User: The target is a thermonuclease family protein from Rhodobacterales.

Target sequence: MAFQHSASSSGRERRQQPRNKAFSSSSSVAQVQRRIICGAAYVTDGDTITINKQQIRLFGIDAPELEHPYGKQAKWAMVKLCKGQTIQAEIIESDGHGRSVALCTLPDGRDLSAELVKQGLAIDWPKFSNGKYRHLEVAGVRRKLWLADARQRGRMDIWAKFEANRQGQSR

Starting binder: QDFFDALLAADLDEDQQEELDELFDRLDEGDEFDDETFERFARVAARALGASSSDRDTFRDEIREFVDYFYDDQ

The two are predicted to dock like this:
């Protein structure tokens, strides 16, 4: 549901005025808090990690698929970022397939999504990020990561052509 | 480790991409690298970064250090 509410201020919608609006609807201060989990990350690919058995898609970005060009570089960049670190994941939503979307940060406060975009190994996904990472994109990255860009543009014909050529040439 | 960051971010032609994918697959499987494999990795890295072939020994040593660091259980 759309974010509502006056508020307020940084979210606080109303107006100022109703300090106790959250209390009047339920006892759930927790309803406005996002769940946070912390732990070591197992990296599946450039935008997917697992912390404490919870699979997490990194918020707001699109990295190349593992089997696409630069997919393994994106994975290993994320492995390097996460090696030896406790990652904080602030859960934003679940996708209905046992995976959560989360804002993931290093202990020094760096955003893992931002770091991968700054390395030219992911692109912003405006549908989900509202453009948060677009200004961090490396020049030319959408030509470099053209299959991720094509996915965002709905050009799955480009993916099908790549897969056909790869099976005939690279496999 | 600045070298490894540069390699990960480098633009690759199709042959370089395929060769690095093989090497990363072997890292993912936990394979031990022999000297020939480190040399292959170094050669692809040197070409991708525009370095001379004379820098290849340096790249091989840095790649070996990264692989050892990554597989350190500590």
């Amino acid at each position: 549901m759309a974010f509502q509410h006056s508020a307020s201020s940084s979210g606080r919608e109303r107006r100022q005025q109703p300090r106790n609006k959250a209390f009047s609807s339920s006892s759930s201060v927790a309803q406005v808090q996002r769940r946070i989990i912390c732990g070591a990350a197992y990296v599946t690919d450039g935008d997917t990690i697992t912390i404490n058995k919870q699979q997490i898609r990194l918020f707001g970005i699109d990295a190349p698929e593992l089997e696409h060009p630069y997919g393994k570089q994106a994975k290993w960049a994320m492995v390097k970022l996460c090696k030896g670190q406790t990652i904080q994941a602030e859960i934003i939503e679940s996708d209905g397939h046992g995976r959560s979307v989360a804002l993931c940060t290093l202990p020094d406060g760096r955003d893992l999504s931002a770091e991968l975009v700054k390395q030219g190994l992911a692109i912003d996904w405006p549908k989900f990020s509202n453009g948060k990472y677009r200004h961090l994109e490396v020049a030319g990255v959408r030509r470099k990561l053209w299959l991720a860009d094509a996915r965002q543009r709905g050009r799955m014909d480009i993916w099908a052509k790549f897969e056909a050529n790869r099976q005939g040439q690279s496999r | 480790q600045d070298f490894f960051d540069a390699l990960l971010a480098a633009d690759l032609d199709e042959d370089q991409q395929e060769e690095l994918d093989e090497l990363f697959d072997r890292l993912d499987e936990g394979d031990e690298f022999d000297d020939e494999t480190f040399e292959r990795f170094a050669r692809v890295a040197a070409r991708a970064l525009g370095a001379s072939s004379s820098d290849r020994d340096t790249f091989r040593d840095e790649i070996r250090e990264f692989v050892d660091y990554f597989y350190d259980d500590q």

None of these binders has been made or tested, so all structures and outcomes are predictions.

The first round is Q1M. The binder's Gln1 only grazes the target's Lys80. What happens?

Reply: The change is predicted to be tolerated, ranking about level, so the starting design remains the running best. Met1 makes no lasting target contact, which suggests this terminal side chain contributes little.

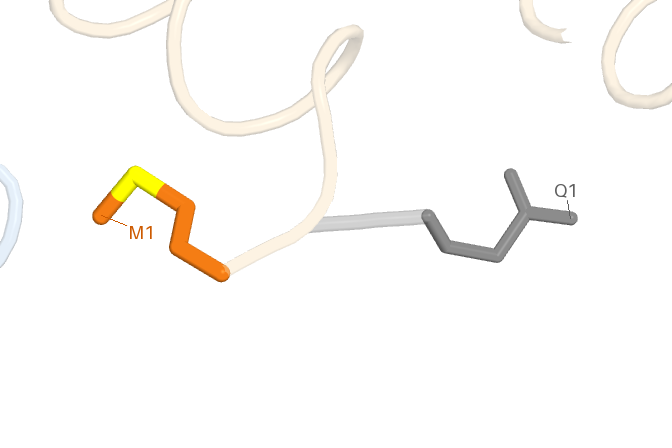
Q1M, with the old binder overlaid on the new pose: old side chain gray, new one orange, and target residues, blue when drawn, too distant to appear. In every panel, a dashed line is a polar contact in that particular model; only those that persist from model to model count as bonds in the text.

User: What about Q17A? In helix 2, Gln17 rests against the target's Pro69 and hydrogen-bonds to its Gln73 and Tyr70 backbone.

Reply: It ranks far worse. Ala17 keeps none of those contacts, and a new salt bridge from binder Asp73 to target Lys83 doesn't compensate. Glutamine's reach and amide probably anchor this region.

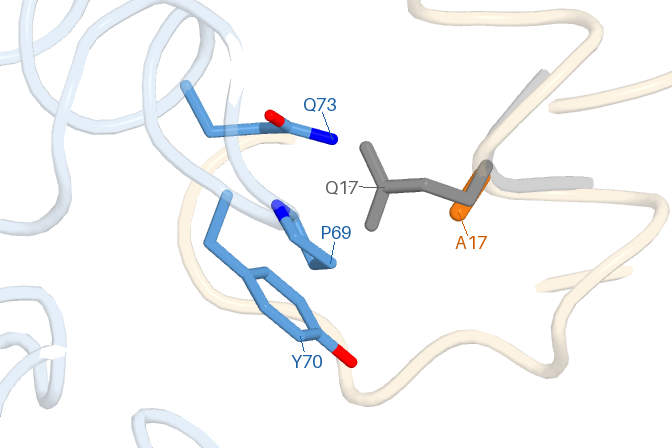
Q17A beside target Pro69, Tyr70 and Gln73.

User: Next come L12Y and D21V. The loop residue Leu12 meets target Tyr70 through packing and a backbone hydrogen bond, while Asp21 lies against target Lys72.

Reply: The pair is a large predicted loss. No reliable binding pose emerges, so new contacts are unknown. Tyrosine may crowd the loop, or valine may suit the helix and neighboring lysine poorly.

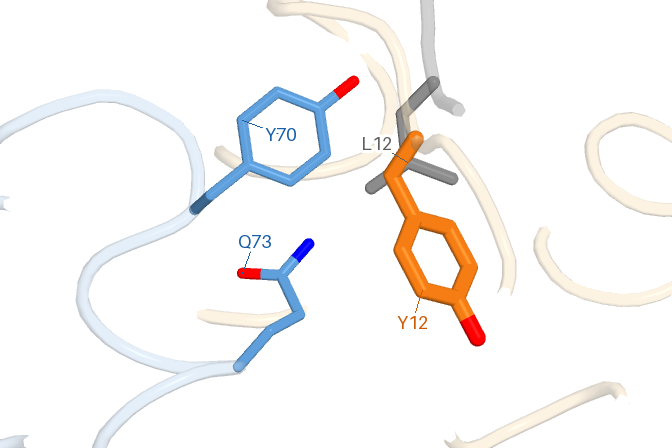
L12Y overlaid on the earlier pose, near target Tyr70 and Gln73.

User: And L8T with A9S, in helix 1? Leu8 nestles against target Gln73, Trp76 and Ala77, and Ala9's backbone hydrogen-bonds to target Lys144.

Reply: This underperforms badly in silico. Thr8 retains only target Gln73, and Ser9 just brushes target Gln119 and Lys144. Binder Phe4 gains target Trp76, but binder Gln17 loses its Pro69 contact and its bond to the target's Tyr70 backbone. A small polar residue at position 8 may fit this partly nonpolar patch poorly.

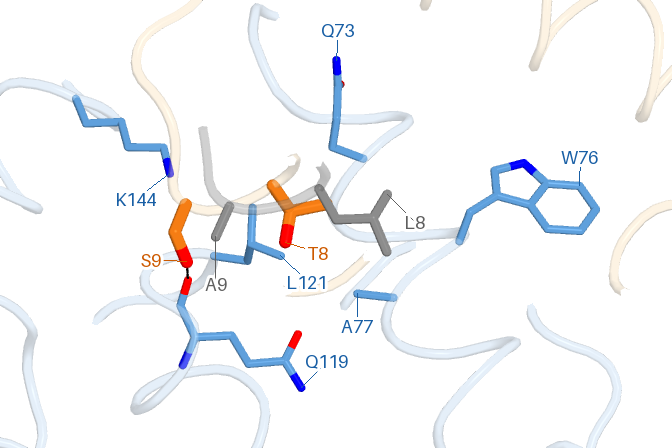
L8T and A9S among target Gln73, Trp76, Ala77, Gln119, Leu121 and Lys144.

User: How do A10S and Q17E fare? Ala10 skims target Tyr70 and Lys144, and Gln17 engages target Pro69, Tyr70 and Gln73.

Reply: They are predicted to diminish binding sharply, leaving no dependable pose. Glutamate's side chain cannot donate a hydrogen bond to a backbone carbonyl as glutamine's can. That is a plausible cause, though the serine may contribute.

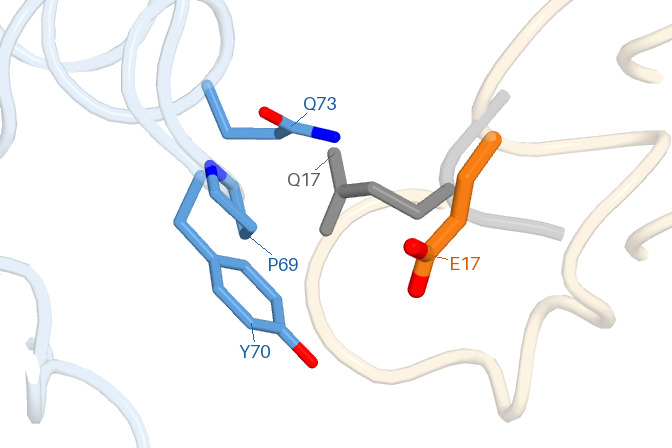
Q17E with target Pro69, Tyr70 and Gln73.

User: What of L12E with D21W? Leu12 sits against target Tyr70, and Asp21 against target Lys72.

Reply: The variant ranks far worse and cannot be placed with confidence. Likely liabilities are a charge against the target's aromatic ring and a bulky tryptophan where a small acid faced lysine, but their effects can't be separated.

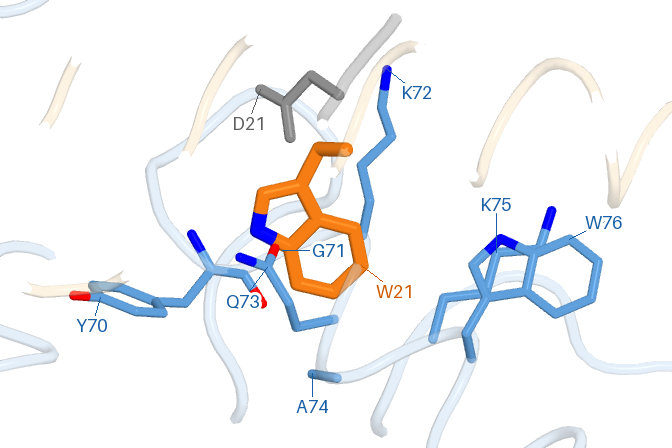
D21W overlaid on the earlier pose, along target residues Tyr70 through Trp76.

User: Then L12M and L27E, where Leu12 contacts target Tyr70 and Leu27, in helix 2, leans on target Trp76?

Reply: The predicted loss is large, and the pose is uncertain. Glutamate is probably a poor partner for the tryptophan ring, and flexible methionine may not reproduce leucine's fit.

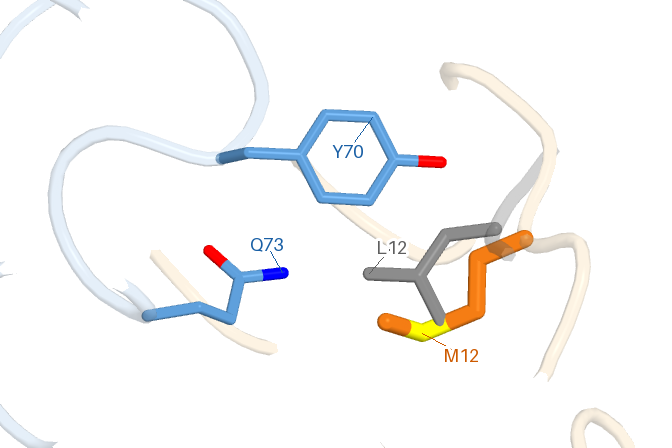
L12M overlaid on the earlier pose, beside target Tyr70 and Gln73.

User: This round pairs L8A with F24Q. Leu8 touches target Gln73, Trp76 and Ala77, while Phe24 in helix 2 covers target Lys72, Gln73 and Trp76.

Reply: Together they underperform by a wide margin in silico, with no trustworthy pose. Both remove nonpolar surface around the target's Trp76, which probably undermines the center of the interface.

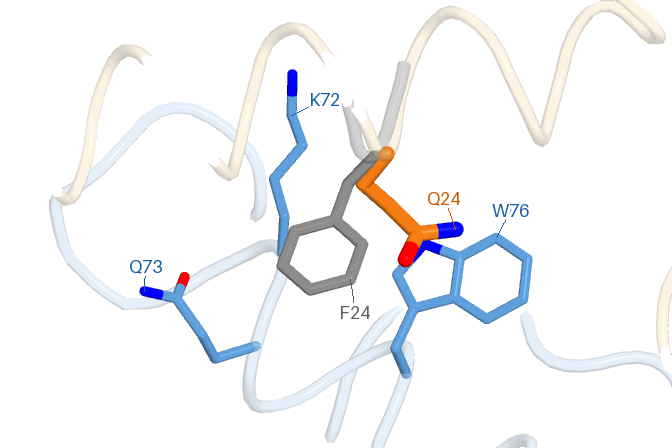
F24Q overlaid on the earlier pose, with target Lys72, Gln73 and Trp76.

User: What does A10I do alone? Ala10, in the loop after helix 1, has only glancing contact with target Tyr70 and Lys144.

Reply: It is predicted to be very damaging. Ile10 touches the same residues just as lightly, but binder Gln17 loses its bond to the target's Tyr70 backbone. The larger side chain may shift the loop.

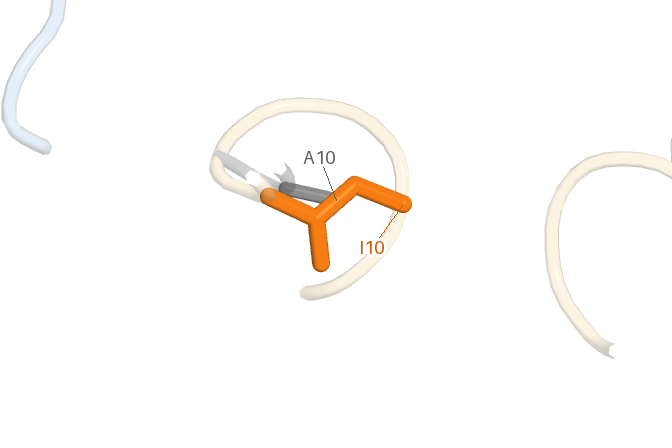
A10I, with no target residue near enough to draw.

User: And A10L, replacing that same lightly touching alanine?

Reply: It also ranks far worse. Leu10's backbone hydrogen-bonds to target Lys144, yet the same Gln17 bond disappears. Both results suggest that bulk here disturbs the binder's neighboring anchor.

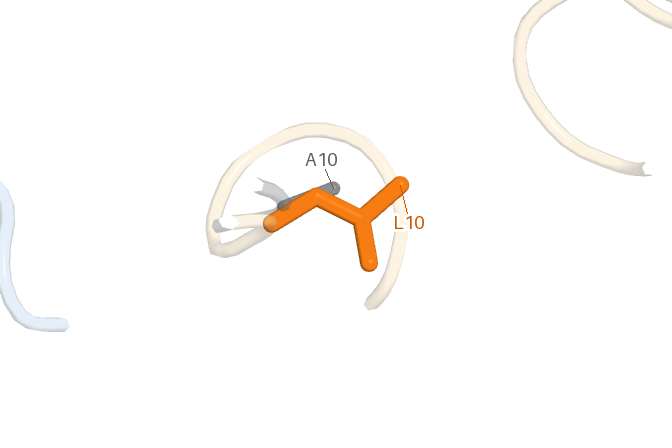
A10L, with no target residue within drawing range.

User: Next is L8V with A9S. Leu8 contacts target Gln73, Trp76 and Ala77, and Ala9 has its backbone bond to target Lys144.

Reply: This outperforms the starting design in silico and becomes the running best. Val8 fits against target Gln73 and Leu121. Ser9 keeps the Lys144 bond and adds one to the target's Gln119 backbone. Binder Phe4 picks up target Trp76 and Ala77, while binder Phe70 gains target Lys80 and loses a backbone bond to target Lys83.

Only position 8 differs from the L8T, A9S round, so valine is favored over similarly shaped threonine, probably because it is nonpolar. How valine and serine share the gain over the start is unresolved.

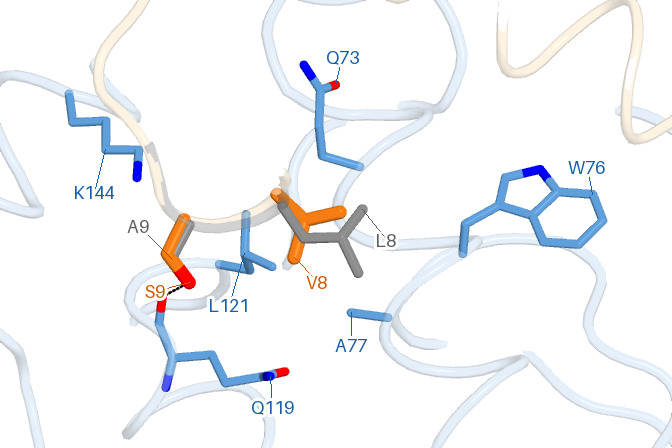
L8V and A9S among target Gln73, Trp76, Ala77, Gln119, Leu121 and Lys144.

User: With those carried forward, what about F70W and Y71V in helix 4? Phe70 lies across target Trp76, Val79 and Lys80, and binder Tyr71 has no stable target contact.

Reply: They bring a large predicted loss. Trp70 holds target Trp76 and Val79 but not Lys80. Binder Tyr69 and Asp72 lose backbone bonds to target Lys83, and Phe4 leaves target Ala77. The bigger ring may displace helix 4, or valine may weaken its end.

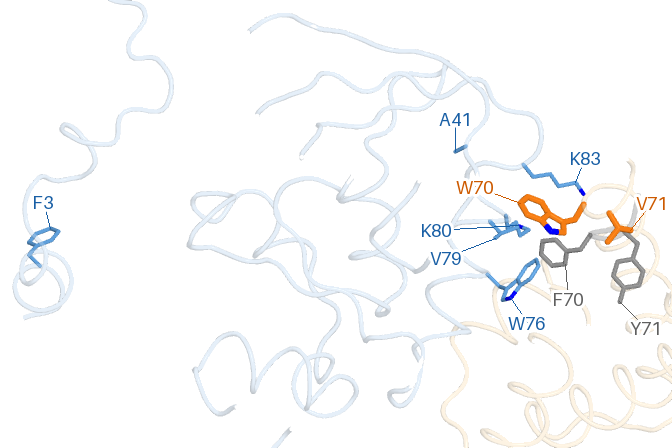
F70W and Y71V, with target residues including Trp76, Val79, Lys80 and Lys83.

User: How about F24L? Phe24 presses against target Lys72, Gln73 and Trp76.

Reply: It ranks worse. Leu24 keeps target Lys72 and Trp76 but misses Gln73. Other contacts rearrange: binder Val8 trades target Leu121 for Ala77, and Gln17 touches target Tyr70 but loses the bond to its backbone. Leucine apparently fills this space less well than the broad ring.

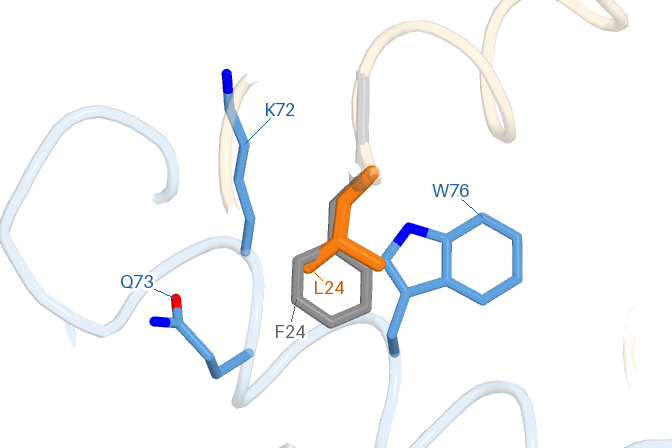
F24L against target Lys72, Gln73 and Trp76.

User: And E19A? Glu19 is in helix 2 and makes no persistent contact with the target.

Reply: The change is predicted to boost binding and joins the running best. Ala19 makes no persistent contact either, so the contacts don't explain the gain. Alanine's preference for helices, or less repulsion within an acidic stretch, might help.

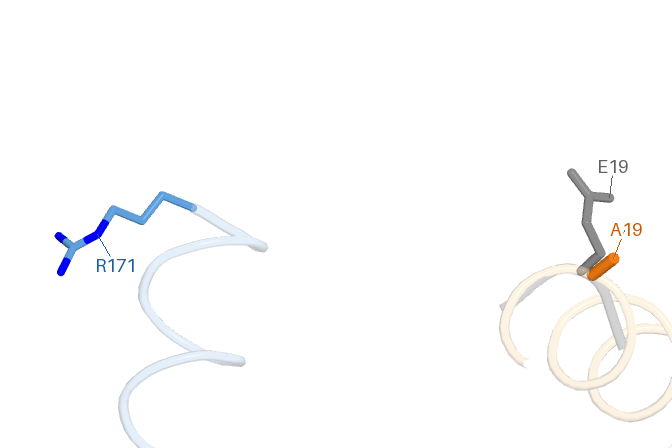
E19A, with target Arg171.

User: On that background, what do I63L and Y71N do? Neither Ile63 nor Tyr71, both in helix 4, steadily touches the target.

Reply: They rank far worse. The new residues also stay off the target. Binder Phe66 gains target Trp76, but Phe4 loses target Ala77, and Gln17 loses target Pro69 and the Tyr70 backbone bond. Altered packing within the binder may be reaching the interface indirectly.

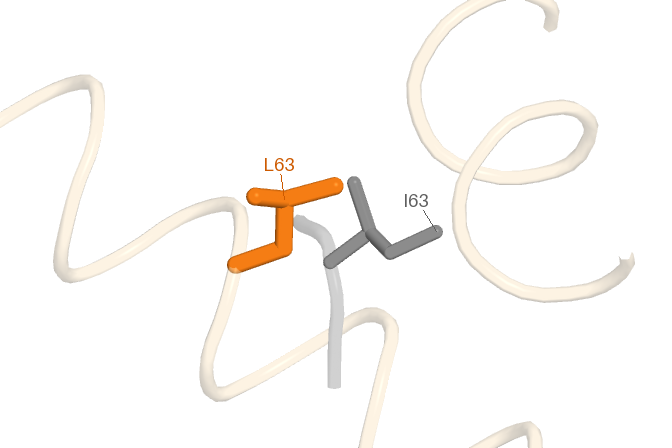
I63L, with no target residue close enough to show.

User: What about D28E? Asp28 in helix 2 forms a salt bridge with target Lys75.

Reply: It is predicted to be tolerated, ranking about the same, so the running best keeps Asp28. Glu28 preserves the bridge and also touches target Trp76, suggesting that either acid can reach the lysine.

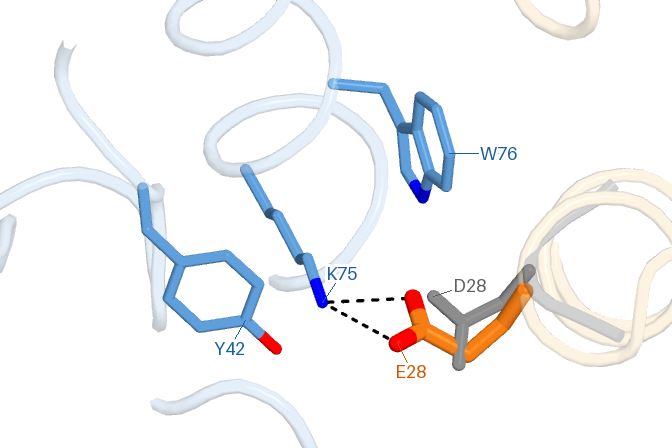
D28E near target Tyr42, Lys75 and Trp76.

User: Which design is best overall?

Reply: The one carrying L8V, A9S and E19A. It ranks far better than the start, and its interface is predicted with confidence.

Final binder: QDFFDALVSADLDEDQQEALDELFDRLDEGDEFDDETFERFARVAARALGASSSDRDTFRDEIREFVDYFYDDQ

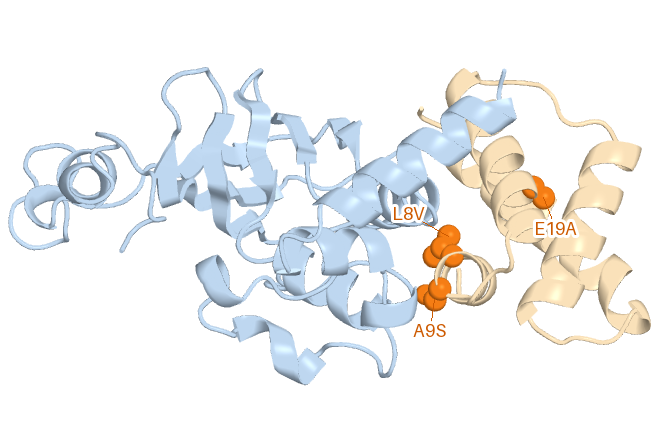
The final complex, with the target pale blue, the binder pale orange, and the side chains from L8V, A9S and E19A as orange spheres.

User: So what does this target want from a binder?

Reply: The predictions favor nonpolar cover around the target's Trp76, supplied by binder Phe4, Phe24, Leu27 and Phe70, with phenylalanine preferred to leucine at 24. Alongside, they favor binder Val8 against target Leu121, paired with Ser9 bonding to the target's Gln119 backbone. Position 17 calls for glutamine's amide, which hydrogen-bonds to the target's Gln73 and Tyr70 backbone, while binder Leu12 rests on that tyrosine.

Around the edge, binder Asp5, Asp11, Asp25 and Asp28 form modelled salt bridges with target Lys80, Lys144, Lys72 and Lys75, respectively. Of these, only position 28 is varied, and either acid serves. Away from the interface, alanine is favored over glutamate at 19.

The predictions disfavor losing the amide at 17, adding bulk at 10, and putting threonine at 8. Replacements at binder positions 12, 21, 27, 63, 70 and 71 also warrant caution, though their predicted losses all come from paired changes.